The target was the calponin-homology (CH) domain of Fimbrin-3 from Arabidopsis thaliana.

Target sequence: DMTDSEIISWANRKVRIMGRKSQIESFKDKSLSSGLFFLDLLWAVEPRVVNWNLVTKGESDDEKRLNATYIVSVARKLGCSVFLLPEDIVEVNQKMILILTASIMYWSL

Starting minibinder sequence: MEEGRVFESRNKKFKRRLKERKRVLASQFKGNSGDGKLVKLLLDALTEYDASEDEDDDDDDEDKFWDRLLKKFFQPFSERFERQ

The predicted pose of the binder on its target:
């Protein structure tokens, strides 16, 4: 079985190797609410799936919700949606964050 | 008064969100998405939760749901790794 730590390490490494600087320390990391880490990760595994013109700075609640909605759309296109709701991103639902991260990892392997 | 904010317990919020997830999942399955294996796994977990006749509305119900779901989610990948 893979641990949370191994999945987190994988995600952070994938983002960094592809030239992005975001990272997380846990699935409770409040920075996840901006949506920017998952957009970096989705782009890292499949660069063609993220249009950066559609990504906000993730600073206001509206911007966070727009990014979260976009993440759900991208994950659906890849087949990683896992009944994800935008609120799972904005509110940092730890269980859904774990599932999404692991789903992206397995998709990319 | 807070604008439009509804105060609800953690368990009620979880169950309301679970109904939303069922609707999302049904829409995805009807659309013949490419993640049918994950969709079926999630439907099975939701069906098992709904079939439970335990009407106790405590926080353990949510934890039990996530524990059961996560075990099913990781099981196919554990089997694949054992073959390597």
């Amino acid at each position: 079985d893979m641990t949370d730590s191994e999945i987190i390490s994988w995600a952070n490494r994938k983002v960094r190797i592809m030239g992005r600087k975001s990272q997380i320390e846990s699935f409770k990391d409040k920075s996840l609410s901006s949506g920017l880490f998952f957009l970096d990760l989705l782009w890292a595994v499949e660069p063609r799936v993220v249009n950066w013109n559609l990504v906000t700075k993730g600073e206001s609640d509206d911007e966070k919700r727009l990014n979260a909605t976009y993440i759900v759309s991208v994950a659906r296109k890849l087949g990683c949606s896992v009944f994800l709701l935008p609120e799972d991103i904005v509110e940092v639902n730890q269980k859904m964050i774990l599932i999404l991260t692991a789903s992206i990892m397995y998709w990319s392997l | 008064m807070e604008e439009g904010r509804v105060f609800e317990s953690r368990n009620k919020k979880f169950k309301r969100r679970l109904k939303e997830r069922k609707r999302v999942l049904a829409s995805q399955f009807k659309g013949n998405s490419g993640d049918g294996k994950l969709v079926k796994l999630l439907l099975d977990a939701l069906t098992e939760y709904d079939a439970s006749e335990d009407e106790d509305d405590d926080d353990d119900d949510e934890d039990k749901f996530w524990d059961r779901l996560l075990k099913k989610f990781f099981q196919p990948f554990s089997e694949r790794f054992e073959r390597q």

All structures and outcomes described here were predicted by a model, and none was measured experimentally.

## Trial 1: Aromatics in helix 3

The starting binder, the first parent sequence, received two mutations: tryptophan 66 to alanine and phenylalanine 77 to isoleucine. Trp66 had rested against target Lys95 and Met96, and Phe77 against target Tyr106.

The result was a large predicted loss, and neither mutation was kept. The variant could not be placed reliably on the target. Removing both rings may have cost too much buried surface.

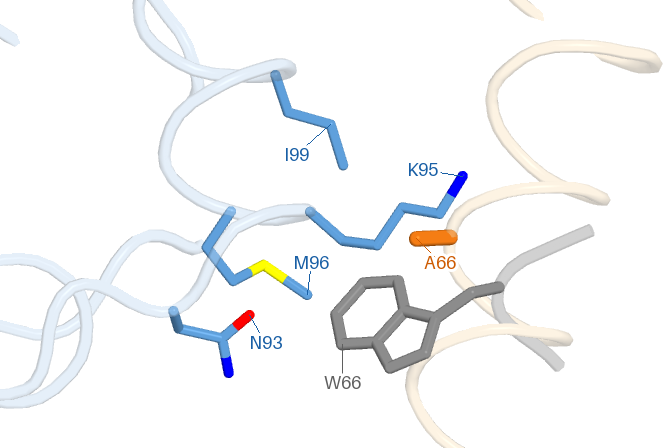
Tryptophan 66 to alanine, with the old side chain gray, the new one orange, and target Asn93, Lys95, Met96 and Ile99 blue. The close-ups each come from a single predicted structure, whose polar contacts are dashed; a bond that most other predictions lack is treated as absent in the text.

## Trial 2: Positions 20 and 42

This trial changed glutamate 20 to histidine and leucine 42 to tyrosine. Glu20 had touched target Leu85, and Leu42 target Val82 and Phe83.

Predicted binding was greatly reduced, and the parent sequence stood. No dependable complex emerged, though tyrosine may have been too bulky or polar for this hydrophobic patch.

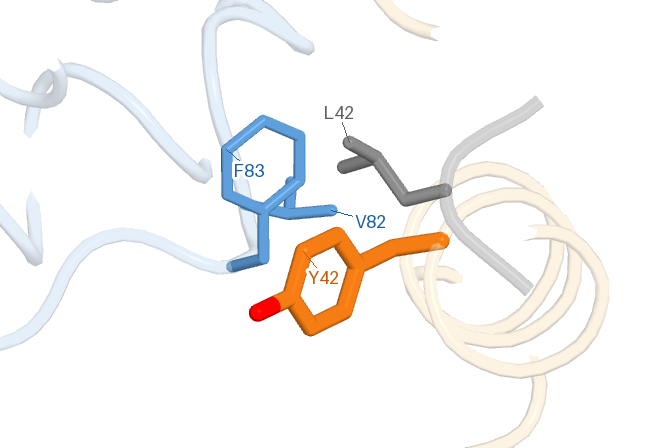
Leucine 42 to tyrosine beside target Val82 and Phe83.

## Trial 3: Charges in helix 1

The mutations were glutamate 20 to lysine, arginine 21 to glutamine, leucine 38 to isoleucine and phenylalanine 81 to leucine. Arg21 had lain against target Phe83, Leu85 and Met96, hydrogen-bonding to the Phe83 backbone and forming a salt bridge with Asp88. Phe81 had contacted target Met2 and Tyr106.

The variant was predicted to bind far worse and was dropped. Its placement was uncertain, but a shorter, neutral glutamine could not have supplied arginine's salt bridge.

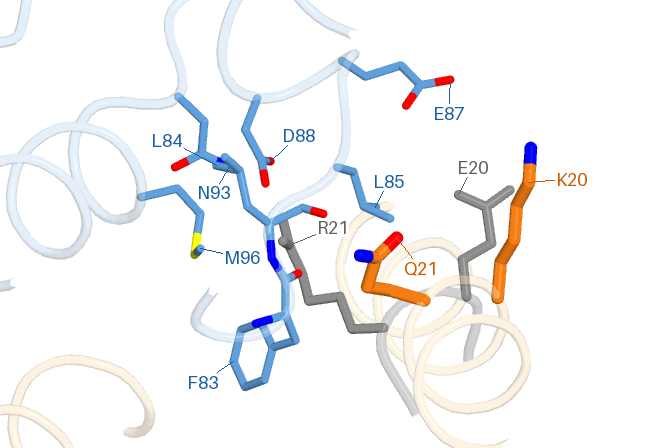
Arginine 21 to glutamine and glutamate 20 to lysine, overlaid on the parent's pose near target Phe83, Leu85 and Asp88.

## Trial 4: An arginine and three rings

Arginine 17 to isoleucine was combined with phenylalanine 73 to histidine, phenylalanine 74 to isoleucine and phenylalanine 81 to tyrosine. Arg17 had paired with target Glu91, while Phe73 and Phe74 had covered a target surface including Leu98, Ile99 and Ala102.

The predicted effect was strongly negative, and the set was discarded. Without a trustworthy structure, the effects of lost charge and altered packing could not be separated.

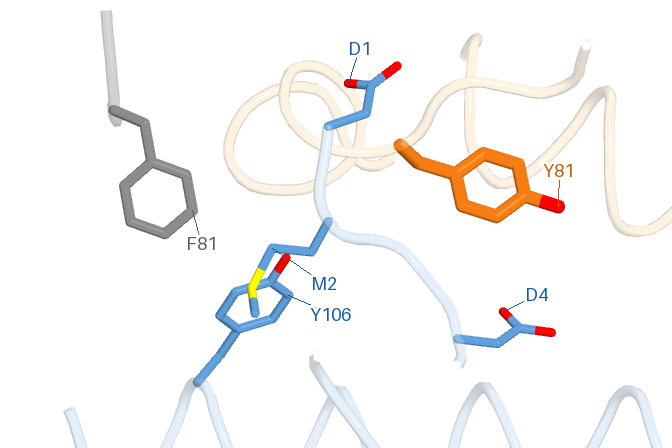
Phenylalanine 81 to tyrosine, overlaid on the parent's pose near target Met2 and Tyr106.

## Trial 5: Basic side chains

Next came lysine 13 to glycine, arginine 21 to histidine, phenylalanine 77 to methionine and arginine 80 to phenylalanine. Lys13 and Arg21 had formed salt bridges with target Glu91 and Asp88, respectively; Arg80 had no lasting partner.

A large predicted loss left the parent sequence in place. The binding mode was unresolved, but less positive charge plausibly suited this acidic region poorly.

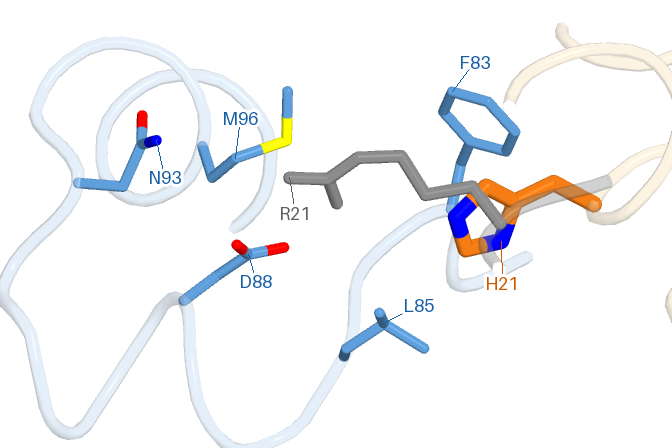
Arginine 21 to histidine near target Phe83, Leu85 and Asp88.

## Trial 6: Shifting the charge

The variant carried lysine 13 to histidine, arginine 21 to methionine, glutamine 28 to aspartate and phenylalanine 81 to glutamate. Gln28 had hydrogen-bonded to target Ser81.

These mutations were predicted to diminish binding sharply and were rejected. No reliable contacts were available, although removing two salt-bridge partners and putting a charge at a hydrophobic contact could each have contributed.

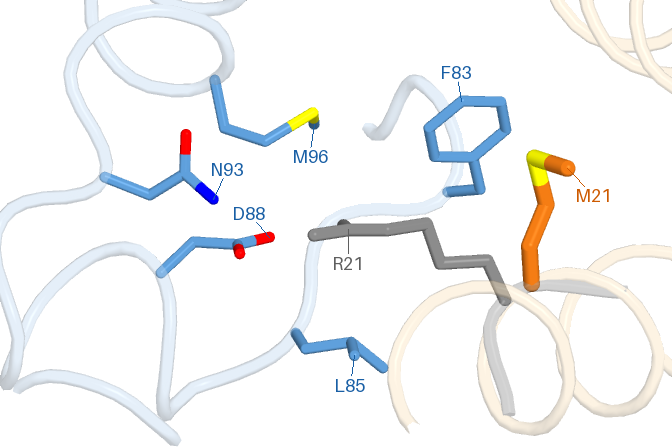
Arginine 21 to methionine, overlaid on the parent's pose near target Phe83 and Asp88.

## Trial 7: Around a helical proline

Leucine 41 to isoleucine, aspartate 63 to asparagine and proline 76 to alanine accompanied phenylalanine 77 to isoleucine. Only Phe77 had touched the target steadily, at Tyr106.

Predicted binding was improved, and all four entered the parent sequence. Ile77 reached target Met2, Ala102 and Tyr106, while Ala76 grazed Tyr106. That tyrosine lost binder Phe74 but gained Leu38 and Arg80, and Arg80 also hydrogen-bonded to the target Leu109 backbone. Replacing proline, which interrupts helical hydrogen bonding, may have let helix 3 settle better. Ile77 had also appeared in trial 1, so its effect could not be judged from that loss alone.

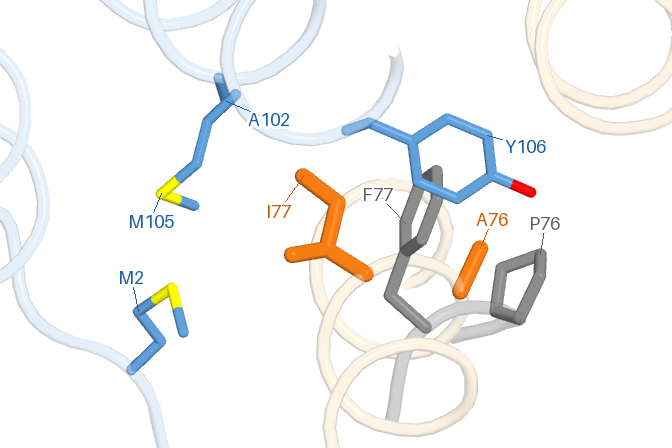
Phenylalanine 77 to isoleucine and proline 76 to alanine near target Met2, Ala102 and Tyr106.

## Trial 8: Redistributing rings

The mutations were arginine 21 to tyrosine, aspartate 35 to alanine, phenylalanine 74 to glycine and phenylalanine 81 to histidine. Phe74 had covered target Ile7, Leu98 and Ala102, and Phe81 target Met2 and Leu109.

The predicted loss was large, and nothing was retained. Tyr21 preserved the packing and hydrogen-bonded to target Asp88, but lacked the salt bridge and backbone bond. Gly74 made almost no contact, and His81 kept only target Leu109. Both polar and hydrophobic anchoring probably suffered.

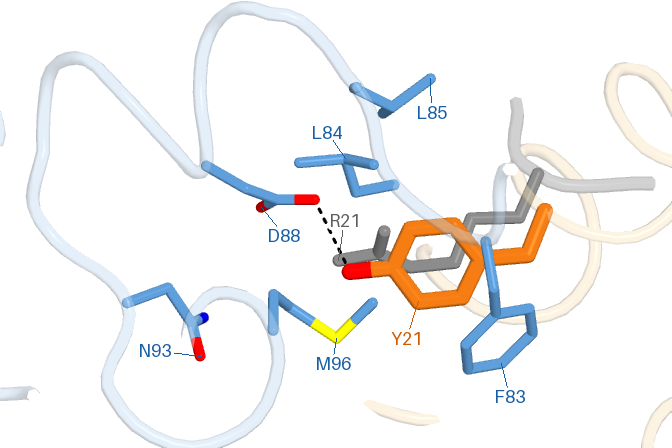
Arginine 21 to tyrosine among target Phe83, Leu85, Asp88 and Met96.

## Trial 9: Around target Phe83

This trial combined arginine 21 to glutamine, serine 27 to glutamate, leucine 46 to isoleucine and leucine 69 to proline. Arg21, Leu46 and Leu69 had all contacted target Phe83; Ser27 had brushed target Arg76.

Predicted to bind worse, the variant was set aside. Gln21 still touched target Phe83 and Leu85 but made neither of arginine's polar bonds, and the other three lacked steady contacts. New salt bridges from binder Arg17 to target Glu87 and Asp88, replacing that to Glu91, apparently did not compensate.

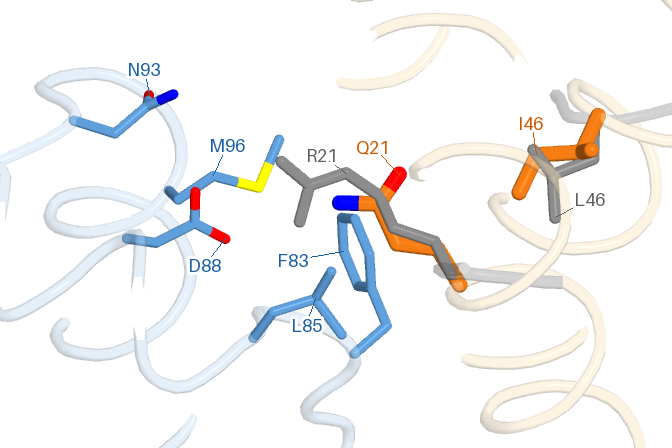
Arginine 21 to glutamine and leucine 46 to isoleucine near target Phe83 and Asp88.

## Trial 10: Positions 65 and 78

Phenylalanine 65 to serine was paired with serine 78 to alanine. Phe65 had leaned on target Phe83, whereas Ser78 had only skimmed target Met2.

Predicted binding was severely reduced, and both were dropped. No convincing arrangement was found; losing the contact between the two rings seemed the likelier cause.

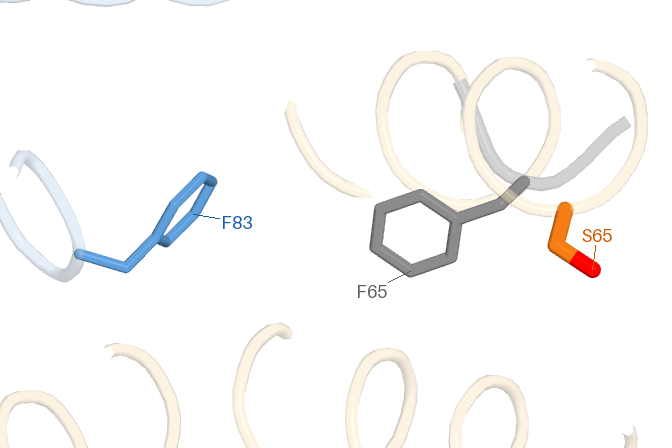
Phenylalanine 65 to serine beside target Phe83.

## Trial 11: Polar residues in helix 1

The mutations were lysine 13 to asparagine, serine 27 to glycine, glutamine 28 to methionine and leucine 46 to methionine. Lys13 had paired with target Glu91, and Gln28 had touched target Arg76 and hydrogen-bonded to the Val82 backbone.

The predicted effect was negative, so the parent sequence remained. Met28 lay against target Ser81 and Val82, and Met46 against target Phe83. However, the salt bridge from position 13 disappeared, as did the bonds from positions 21 and 28 to the target backbone. Packing seemingly could not replace them.

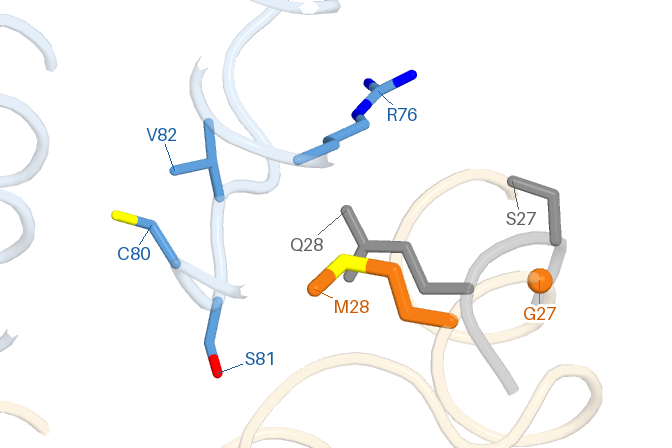
Glutamine 28 to methionine and serine 27 to glycine near target Arg76, Ser81 and Val82.

## Trial 12: Arginines and phenylalanines

Arginine 17 to glutamate and arginine 21 to tyrosine joined phenylalanine 65 to leucine and phenylalanine 81 to glutamine. The arginines had paired with target Glu91 and Asp88.

A large predicted loss ruled the variant out. Its position was poorly defined, but Glu17 may have been repelled by the target's acidic patch.

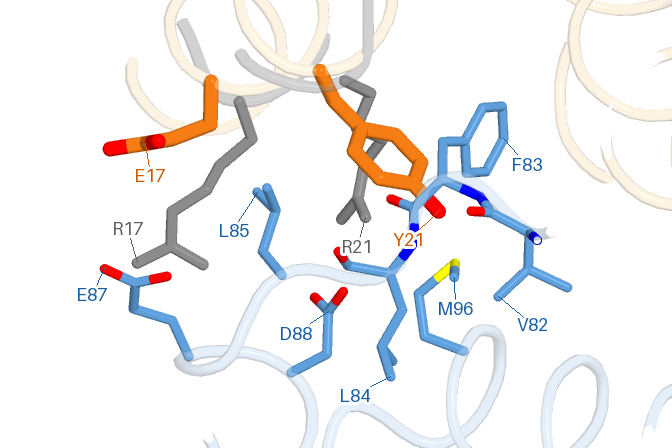
Arginine 21 to tyrosine and arginine 17 to glutamate, overlaid on the parent's pose near target Leu85, Glu87 and Asp88.

## Trial 13: Relocating arginine

The variant combined arginine 17 to alanine, arginine 21 to leucine, glutamine 28 to arginine and phenylalanine 81 to isoleucine. Besides forming salt bridges, both original arginines had rested on target Leu85.

It was predicted to bind much worse and was discarded. No credible complex resulted, suggesting that a charge farther along the helix did not offset the other mutations.

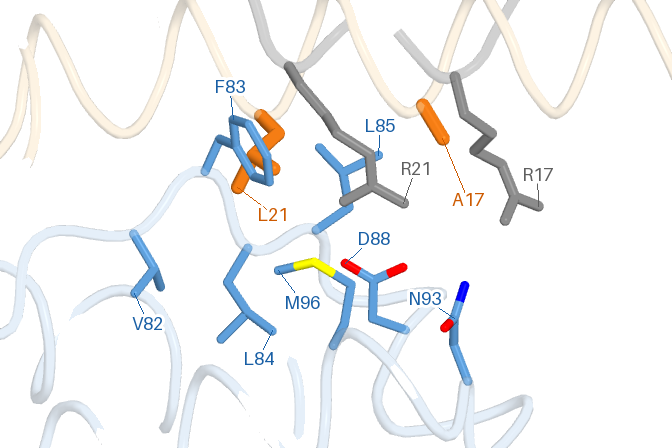
Arginine 21 to leucine and arginine 17 to alanine, overlaid on the parent's pose near target Phe83, Leu85 and Asp88.

## Trial 14: Positions 42 and 80

This trial changed leucine 42 to methionine and arginine 80 to lysine. Leu42 had contacted target Val82 and Phe83. Arg80 had lain along target Tyr106 and Leu109, hydrogen-bonding to both backbones.

The pair gave a predicted gain and was carried forward. Both new residues kept these contacts, while binder Phe73 gained target Val82 and binder Gln28 lost its packing with target Arg76. The contacts did not explain the gain, though flexible methionine may have fitted more comfortably.

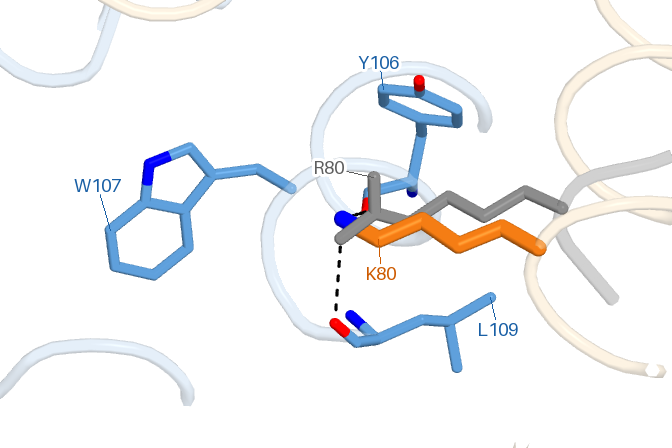
Arginine 80 to lysine beside target Tyr106, Trp107 and Leu109.

## Trial 15: Resizing side chains

The mutations were valine 39 to leucine, aspartate 54 to glycine, tryptophan 66 to alanine and phenylalanine 73 to isoleucine. Trp66 had covered target Lys95, Met96 and Ile99, and Phe73 target Val82 and Ile99; the others had no steady contacts.

Together they were predicted to boost binding, and they joined the parent sequence. Ala66 kept only target Lys95, and Ile73 made only glancing contacts. However, Leu39 formed a backbone hydrogen bond with target Ser81, binder Met42 reached the same serine, and binder Glu62 engaged target Asn93 and Met96. Smaller side chains may have allowed a closer fit. Since Ala66 had also featured in trial 1, its effect may have depended on its companions.

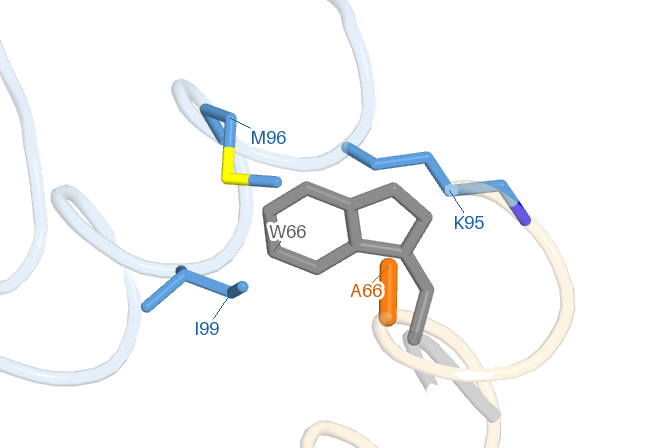
Tryptophan 66 to alanine near target Lys95, Met96 and Ile99.

## Trial 16: Hydrophobic exchanges

Next came leucine 25 to alanine, asparagine 32 to leucine, phenylalanine 65 to isoleucine and isoleucine 73 to methionine. Leu25 and Phe65 had both pressed against target Phe83.

Predicted binding was greatly reduced, and none was kept. Met73 settled against target Ile99, Ala102 and Ser103, but Ala25 and Ile65 no longer held target Phe83. Binder Lys13 and Asp35 also lost target Glu91 and Tyr106, respectively. These losses probably outweighed the added packing.

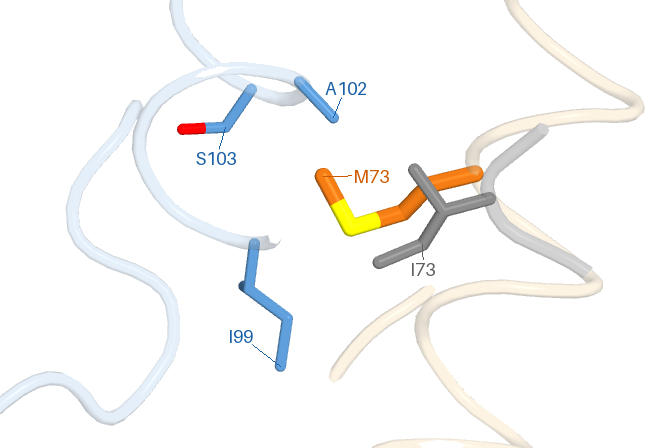
Isoleucine 73 to methionine beside target Ile99, Ala102 and Ser103.

## Trial 17: Along helix 3

The variant carried leucine 70 to phenylalanine, alanine 76 to glycine, phenylalanine 81 to arginine and arginine 83 to glutamate. Leu70 had touched target Leu98 and Ile99, Ala76 target Tyr106, and Phe81 target Met2, Met105 and Leu109.

A predicted loss left the parent sequence intact. Phe70 reached target Ile7, Leu98 and Ala102, while Arg81 traded hydrophobic contacts for a salt bridge with target Glu6. That trade may have been unfavorable, and glycine may have loosened the helix.

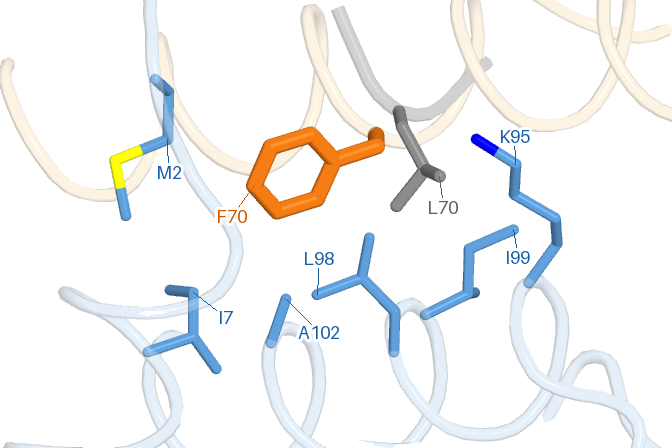
Leucine 70 to phenylalanine near target Ile7, Leu98, Ile99 and Ala102.

## Trial 18: Positions in all three helices

The mutations were lysine 13 to arginine, leucine 38 to phenylalanine, leucine 70 to alanine and phenylalanine 81 to valine. Lys13 had paired with target Glu91, and Leu38 had contacted target Ser103 and Tyr106.

The predicted effect was negative, and the set was rejected. Phe38 kept leucine's partners, but Arg13 lost the salt bridge despite its charge. Ala70 and Val81 scarcely reached the target, probably because they were too short.

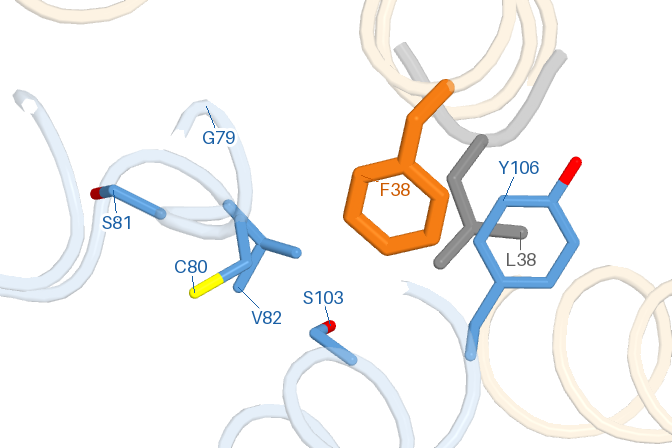
Leucine 38 to phenylalanine near target Ser81, Ser103 and Tyr106.

## What the predictions favored

The best design came from trial 15. It combined the mutations of trials 7, 14 and 15 and was predicted to bind far better than the start, with a confidently modelled interface.

Final sequence: MEEGRVFESRNKKFKRRLKERKRVLASQFKGNSGDGKLLKIMLDALTEYDASEGEDDDDDDENKFADRLLKKIFQAISEKFERQ

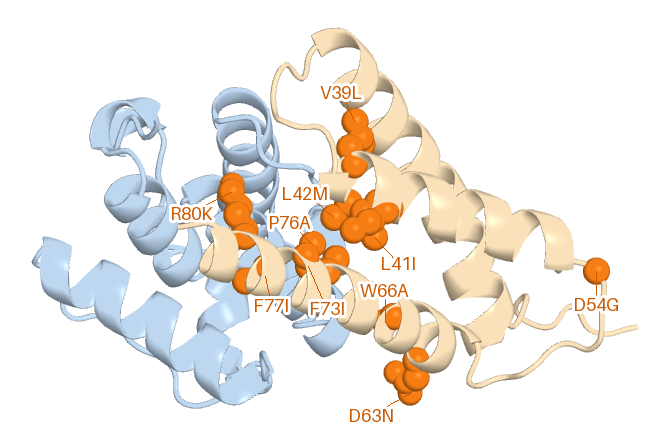
The final complex, with the target pale blue, the binder pale orange and side chains differing from the start as orange spheres.

Because mutations always came in groups, preferences at single positions remained inferences. The predictions favored enclosing target Phe83 with hydrophobic side chains, here binder Leu25, Met42, Leu46, Phe65 and Leu69. Beside these they favored positive charge: Lys13 and Arg17 for target Glu91, and Arg21 for both target Asp88 and the Phe83 backbone.

Along the target surface from Leu98 to Leu109, they favored nonpolar binder Leu38, Leu70, Phe74, Ala76, Ile77 and Phe81, with Asp35 and Lys80 supplying hydrogen bonds around target Tyr106. Large rings were dispensable at binder positions 66 and 73 in the final context.

The predictions argued against acidic residues replacing those positive charges, shortened side chains around target Phe83, and proline or glycine in the contact helices. Every variant that replaced binder Lys13, Arg17, Arg21, Phe65 or Phe81 was predicted to bind worse.